Nanobody substitutions against UPF0102 protein AUR04nite_35040

Target, from Micrococcaceae (possibly one domain of the protein): MSKTEQQLLGDRGEQAATDFLRQRGYTILDRNWRCKSGELDLIVQDAVGRYIGVEVKTRSSKRYGTGFEAVNSAKYRRLQRLMILWGKSHQTYIAQVRIDVVEVYVLVQGGIVIEHLEDVRS

Starting nanobody (VHH): QVQLVESGGGSVQAGGSLRLSCAASGNVSSIKTMGWFRQGPGKEREGVASIDLDAGITYYTDSVKGRFTISQDNAKNTIYLQMNSLKPEDTAMYFCAGVNGYVINFSDVSIIKYWGRGTQVTVSS

Predicted complex (target, then binder):
């Protein structure tokens, strides 16, 4: 089955987020992890070994960014639970969950703008 | 408030060199990418080069690769554009530009948050 334009845009955004994080020294541990309770876009580890869940948001224009309240309290708590579940399924203890947001803007001429919001909280 | 101030423009013969500077002041911690656009006579403003201020990753438009070098001095909140092997087609007003995000392809003027006033570069044949 062929992908829609929206799916292709999301795939580009996720790949750009992955490449961006790698260039900044993060190790990509998992992508698009799913379980009965939901899904995680990216799970990464920073240089000091911290586990971070990353929510990736893809947009076609910078002008309409979401700002600093990208994850409400309910979504934040769900992401925390998913990170714990991911740890259990991979025999990994996550002492403290950190959630980041990466917003990816894919511009009309193919340029990409990334905003990285570290350690967002409800 | 962020202010960008360019300097280093001028006239030079083809094959010569110039070094542009752009100093940022104000709330500079919000800026993640800085770079240069240029606008030649009768042309639209185009991206030239950019630098990711945190990682040092650079981008160059094809027509300047190998001839121009962008660099930064974070202690002075300043970027530089070393322009070597200048050609008459490099003649333009050069504008410093700043973005609060990280930019992969520095070509779309609509993403630019802060603009300098520009500095003229004229390359005679």
């Amino acid at each position: 089955m062929s992908k829609t334009e929206q799916q292709l845009l999301g795939d580009r955004g996720e790949q750009a987020a992955t490449d961006f994080l790698r260039q900044r020294g993060y190790t990509i541990l998992d992508r698009n992890w799913r379980c009965k309770s939901g899904e995680l876009d990216l799970i990464v580890q920073d240089a000091v070994g911290r586990y971070i869940g990353v929510e990736v948001k893809t947009r076609s224009s910078k002008r309409y960014g979401t700002g600093f309240e990208a994850v409400n309290s309910a979504k934040y708590r769900r992401l925390q639970r998913l990170m714990i579940l991911w740890g259990k399924s991979h025999q990994t203890y996550i002492a403290q969950v950190r959630i980041d947001v990466v917003e990816v803007y894919v511009l009309v001429q193919g340029g990409i703008v990334i905003e990285h919001l570290e350690d967002v909280r409800s | 408030q962020v202010q960008l101030v360019e300097s280093g423009g001028g006239s030079v013969q083809a094959g010569g060199s110039l070094r542009l500077s752009c100093a940022a002041s104000g709330n500079v911690s919000s800026i993640k990418t800085m770079g240069w656009f240029r606008q030649g006579p009768g042309k639209e403003r185009e991206g030239v080069a950019s630098i990711d201020l945190d990682a040092g990753i650079t981008y160059y438009t094809d027509s300047v690769k190998g001839r121009f070098t962008i660099s930064q001095d974070n202690a002075k909140n300043t970027i530089y554009l070393q322009m070597n092997s200048l050609k008459p087609e490099d003649t333009a007003m050069y504008f410093c530009a700043g973005v609060n995000g990280y930019v992969i392809n520095f070509s779309d003027v609509s993403i630019i948050k802060y603009w300098g006033r520009g500095t003229q570069v004229t390359v005679s044949s």

The site spans a target helix and neighboring strands. From CDR2, binder D52 forms a salt bridge with target R24 and binder I57 rests on target Q23, both on the helix. From CDR3, binder Y102 and I104 make backbone hydrogen bonds with target strand residues I114 and I112, while binder I111 lies against target L107 and V113.

Nothing here is measured: all structures and effects on binding come from a model. Numbering is sequential along each chain, not by an antibody scheme. Each candidate makes substitutions in the reference, the best nanobody so far.

Candidate 1 is V99G+Y102L, in CDR3. V99 has no stable contact, while Y102 lies against target F20 and I114. Predicted affinity decreases sharply. No reliable complex emerges, possibly because leucine covers less hydrophobic surface or glycine loosens the loop.

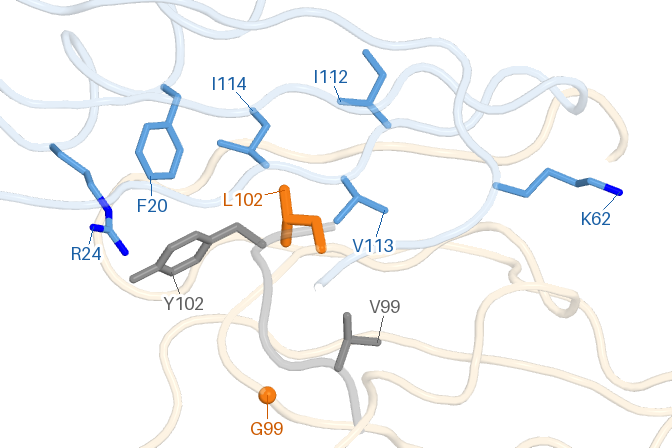
Y102L and V99G, with old side chains in gray and new in orange, near target F20, K62 and I114 in blue. Only one of the repeated predictions is pictured each time, with dashes for its possible hydrogen bonds; the text goes by what most predictions agree on, which may be fewer bonds.

Candidate 2, D52S+V99W+I111F, replaces the acid paired with target R24, the noncontacting valine, and the isoleucine on target L107 and V113. It is expected to be a much weaker binder. Its placement is uncertain; lost charge or aromatic crowding could be responsible.

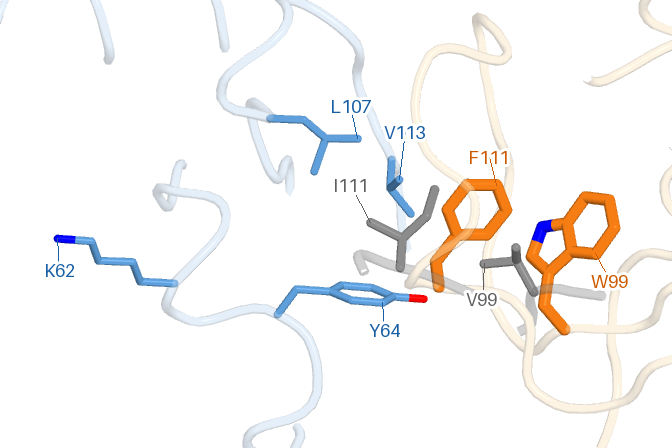
I111F and V99W with target K62, Y64, L107 and V113.

Candidate 3 is D52E+Y102G+N105S. D52 pairs with target R24, Y102 covers target F20 and I114, and N105 in CDR3 grazes target I112. The set is computed to be highly unfavorable. No dependable binding mode remains, plausibly because the tyrosine ring is gone.

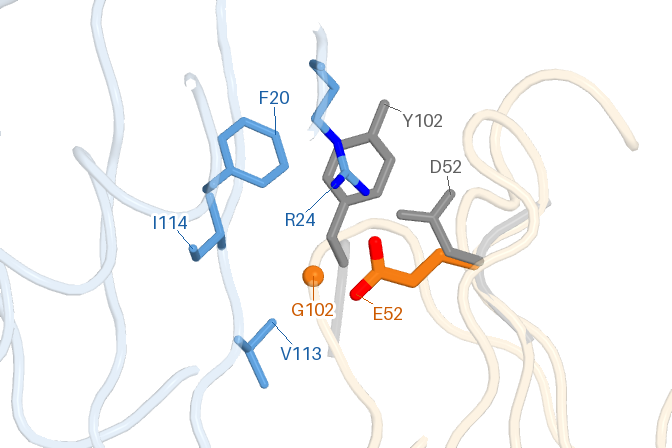
Y102G and D52E, overlaid on the reference pose, with target F20, R24 and I114.

Candidate 4, D52E+I104W+N105Y, changes the partner of target R24 and the residues lying against and beside target I112. The modelled interaction gets far weaker. The binder cannot be placed reliably, and large rings may obstruct backbone pairing with the strand.

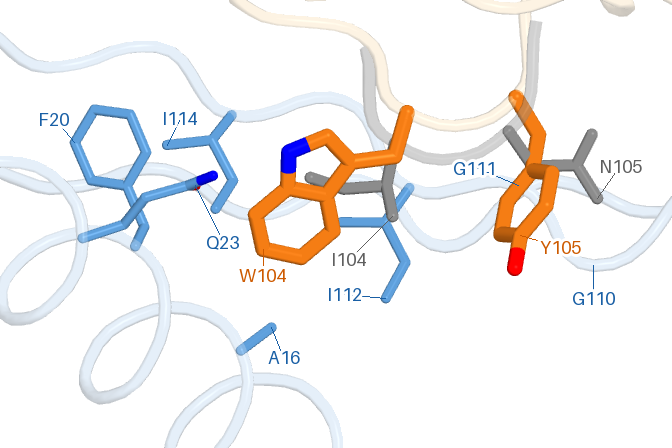
I104W and N105Y near target F20, G111 and I112.

Candidate 5 is I57Y+N105V. I57 rests on target Q23, and N105 brushes target I112. The pair is predicted to be harmful, leaving the complex too uncertain for contacts to explain why.

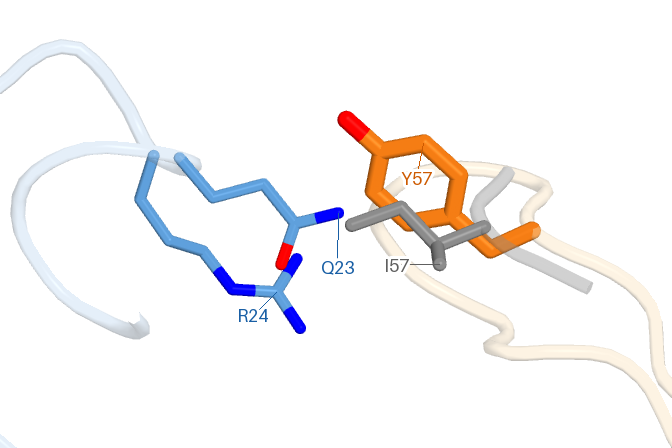
I57Y beside target Q23 and R24.

Candidate 6 makes D108F+S110R in CDR3, where D108 just reaches target L107 and S110 has no regular partner. Predicted affinity decreases. The geometry is unresolved, though the shift toward positive charge might disturb the loop.

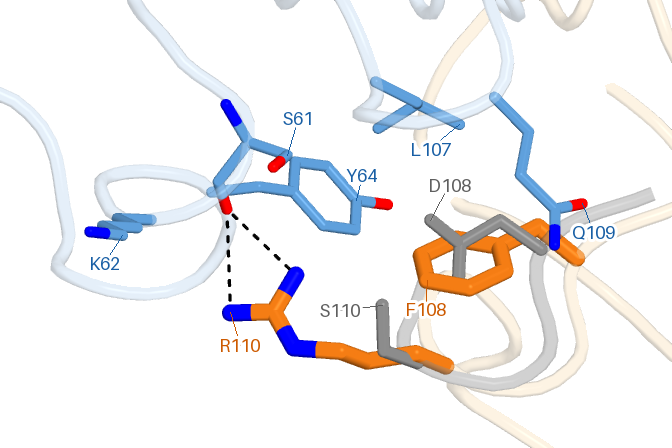
D108F and S110R with target K62, Y64, L107 and Q109.

Candidate 7, N105M+D108G, replaces residues in light contact with target I112 and L107, respectively. It is expected to be a weaker binder. No clear placement results, so these positions perhaps matter through loop shape.

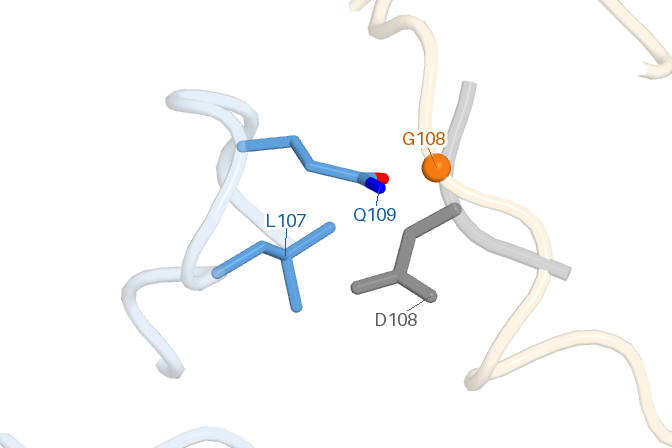
D108G near target L107 and Q109.

Candidate 8 is N100P+N105P, in CDR3. N100 has no lasting contact, and N105 grazes target I112. The modelled interaction gets stronger, and this becomes the reference. P100 lightly meets target E115 and Y64, a loop residue, while P105 brushes target G111. Binder I111 gains packing against target Y64, and binder I104 loses its packing against target I112. Proline restricts the backbone, so either substitution may hold CDR3 in a suitable shape.

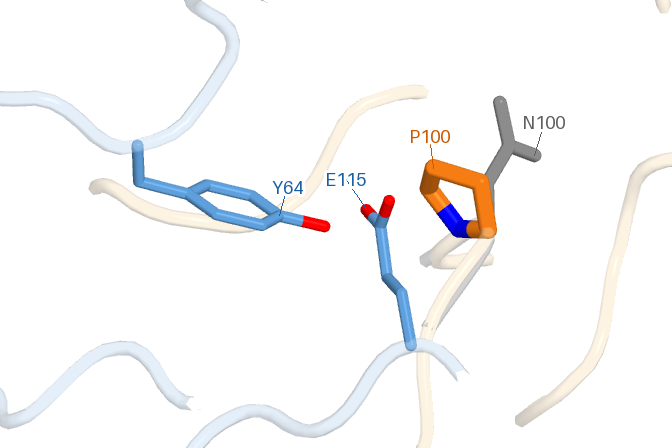
N100P with target Y64 and E115.

Candidate 9 is D52E+A55V+G101A. In CDR2, D52 pairs with target R24 and A55 leans on it; in CDR3, G101 skims target Y64, V113, I114 and E115. Predicted affinity increases, and all three are carried forward. E52 and V55 keep those contacts, and binder D54 gains a salt bridge to target R24. A101 settles against target Y64, joined by binder V99 and P100, although binder D108 and I111 lose packing against target L107 and V113, respectively. A closer fit around the target's arginine and tyrosine probably outweighs these losses, but no substitution can be credited alone.

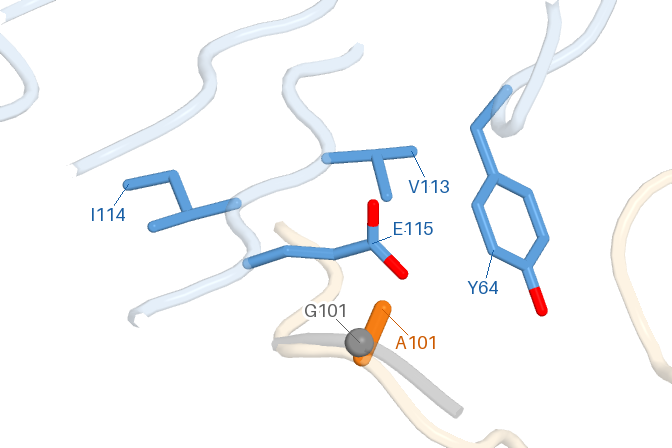
G101A with target Y64, V113, I114 and E115.

Candidate 10 is Y102L+I104K. Y102 now lies against target F20, R24 and I114, and I104 bonds to the backbone of target I112. The pair is computed to be strongly unfavorable. The backbone bonds survive, but L102 contacts only target F20 and I114. The missing ring, or a charge beside hydrophobic surface, may account for the loss.

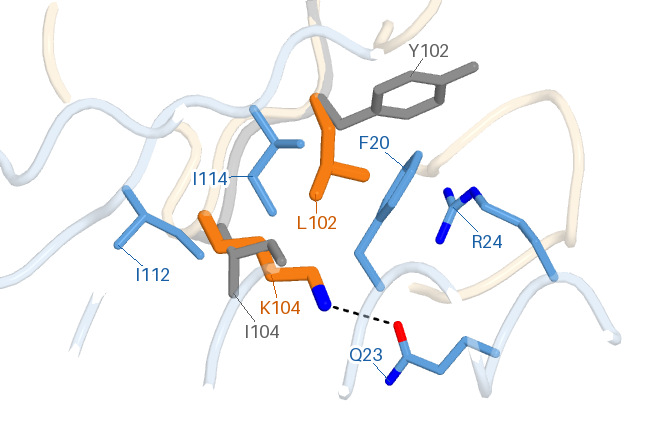
Y102L and I104K with target F20, R24, I112 and I114.

Candidate 11 is D54N+I111S+K113W. D54 pairs with target R24, I111 presses on target Y64, and K113 in CDR3 grazes that ring. The modelled interaction gets weaker. S111 and W113 hydrogen-bond to target Y64, W113 also lies against it, and binder I57, I104 and D108 gain packing. However, N54 loses the salt bridge, and binder V55 and Y102 slip off target R24, which likely costs more.

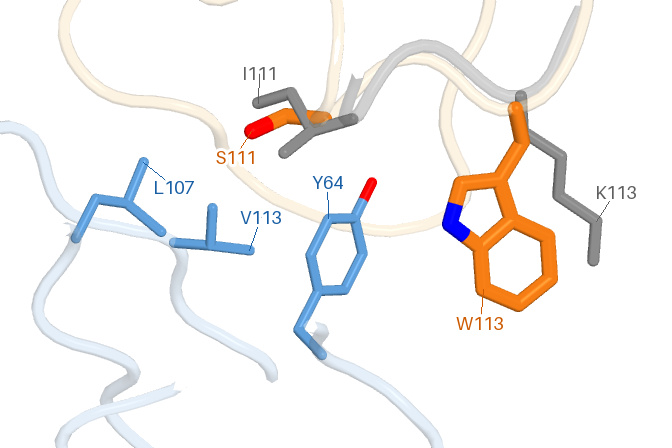
I111S and K113W with target Y64, L107 and V113.

Candidate 12, I57Y+D108R, alters the residue resting on target Q23 and the one skimming target L107. It is predicted to be very harmful. With no trustworthy complex the cause is unclear, though both positions also feature in earlier losses.

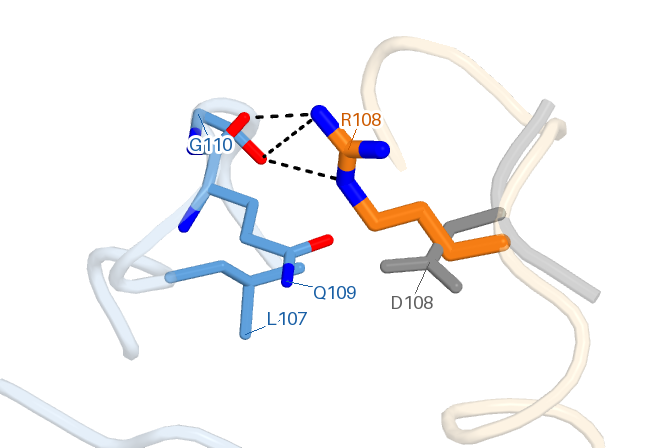
D108R near target L107, Q109 and G110.

Candidate 13 is I57V+A101L, at residues touching target Q23 and Y64, respectively. Predicted affinity decreases greatly. V57 keeps its contact, and L101 reaches target Y64, V113 and E115, but binder V99 and P100 come away from Y64. The larger side chain seems to displace its neighbors.

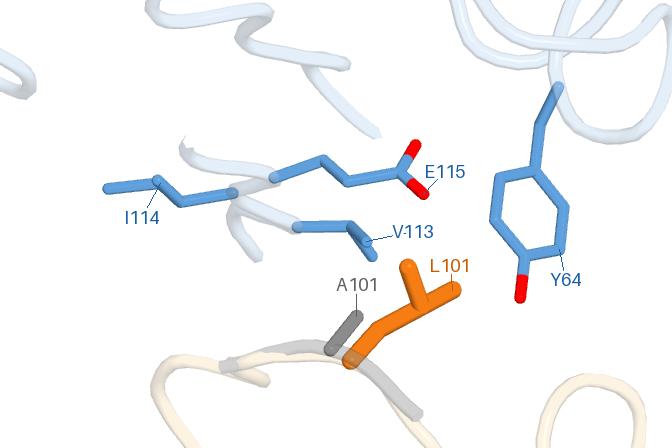
A101L with target Y64, V113 and E115.

Candidate 14 is I57R+P100Y+Y102F. I57 meets target Q23, P100 meets target Y64, and Y102 covers target F20, R24 and I114. A far weaker binder is expected. R57 and F102 preserve their contacts, whereas binder V99, Y100 and A101 all lose their hold on target Y64. Replacing the proline may reshape the loop, though the added charge or missing hydroxyl could contribute.

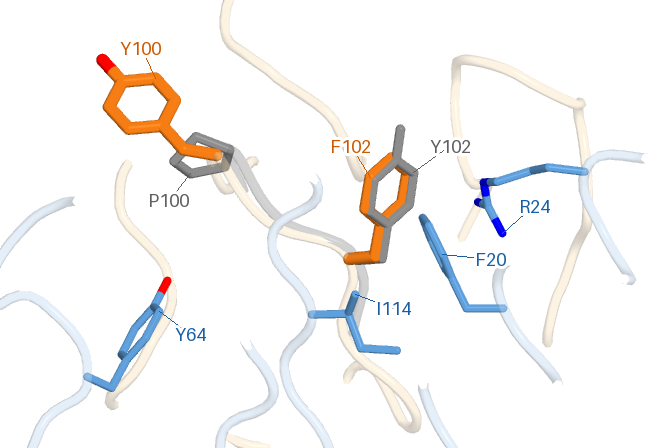
Y102F and P100Y with target F20, R24, Y64 and I114.

Candidate 15, D54Y+A101R, replaces an acid paired with target R24 and the alanine against target Y64. The modelled interaction gets much weaker. R101 lies along target Y64, V113 and E115, forming a salt bridge with the last, and binder D108 packs against target L107. Yet Y54 has no stable partner, and binder V99 and P100 leave target Y64, again suggesting crowding at 101.

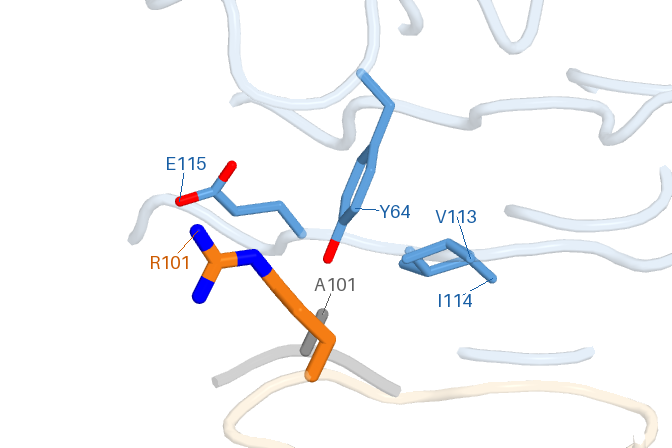
A101R with target Y64, V113 and E115.

Candidate 16 is Y59R+F106M, in CDR2 and CDR3, where neither old residue holds a target contact. The pair is predicted to be helpful and enters the reference. R59 only brushes target Q23, and M106 has no consistent contact, so the interface does not explain the gain.

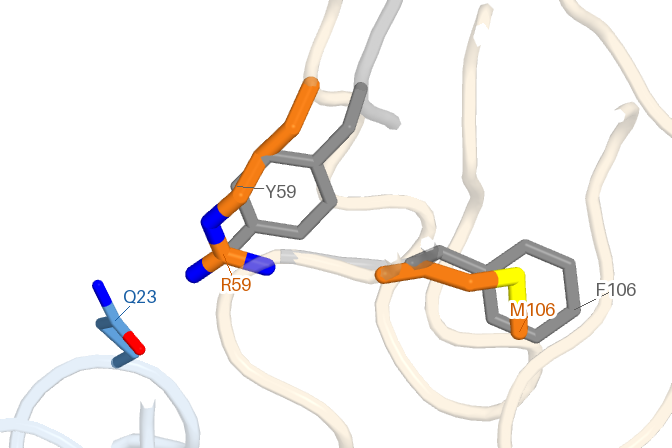
Y59R and F106M with target Q23.

Candidate 17 is E52D+D54E+P100N. Both acids pair with target R24, and P100 sits against target Y64. Predicted affinity decreases. The swapped acids keep their salt bridges, but N100 and binder V99 lose their packing against target Y64. This fits a shaping role for proline, although acid length may also matter.

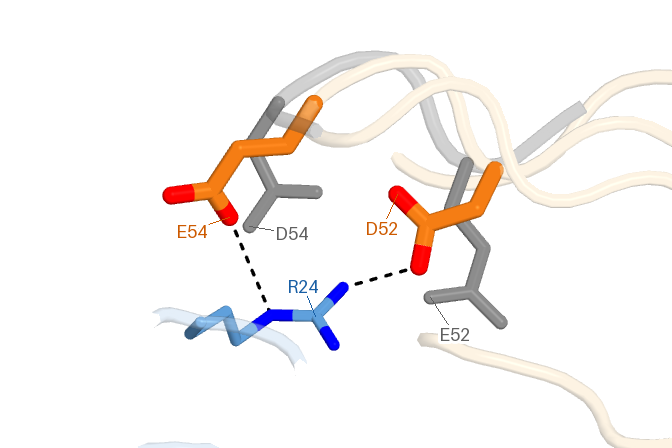
D54E and E52D around target R24.

Candidate 18 is V99P+Y102D. V99 touches target Y64, and Y102 covers target F20, R24 and I114. The combination is computed to be very unfavorable. No reliable arrangement is found; aspartate probably suits the hydrophobic patch poorly, and proline here may distort the loop.

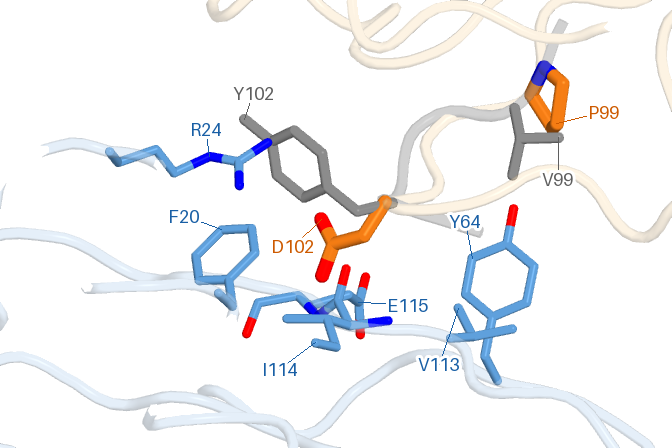
Y102D and V99P, overlaid on the reference pose, with target F20, R24, Y64 and I114.

The best design is candidate 16, which carries D52E+A55V+Y59R+N100P+G101A+N105P+F106M. It has a confidently modelled interface and is expected to be a much stronger binder than the starting nanobody.

Final sequence: QVQLVESGGGSVQAGGSLRLSCAASGNVSSIKTMGWFRQGPGKEREGVASIELDVGITRYTDSVKGRFTISQDNAKNTIYLQMNSLKPEDTAMYFCAGVPAYVIPMSDVSIIKYWGRGTQVTVSS

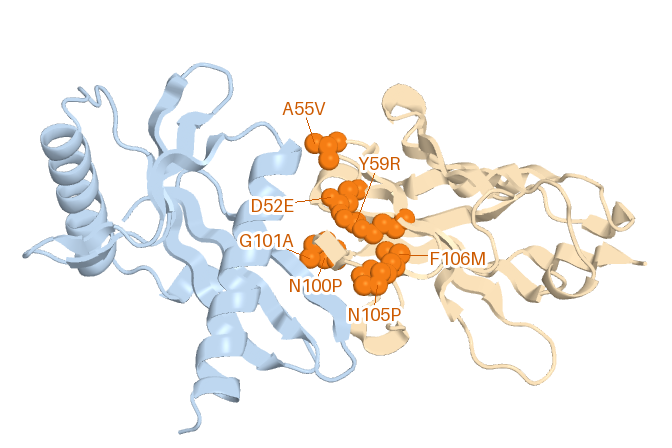
The whole final complex, with the target in pale blue, the binder in pale orange and side chains changed from the start as orange spheres.

Against this target, the predictions favor acids at binder 52 and 54 to pair with target R24, with valine at 55 and isoleucine at 57 against the helix. They favor tyrosine at binder 102, covering target F20, R24 and I114, and backbone pairing of binder 102 and 104 with the target strand. Target Y64 is best met by the compact binder run V99, P100 and A101, together with binder I111, which also reaches target L107. Proline at 105, arginine at 59 and methionine at 106 accompany predicted gains with little direct contact.

The predictions disfavor replacing binder Y102 or P100, enlarging A101, removing the acid at 54, or putting bulk or charge at 104. Candidates that change binder I57, V99, D108 or I111 also fare worse. Since substitutions always come in groups, these preferences are inferences, but they repeatedly suggest that a large side chain's new contacts are not worth the loss of its neighbors' packing.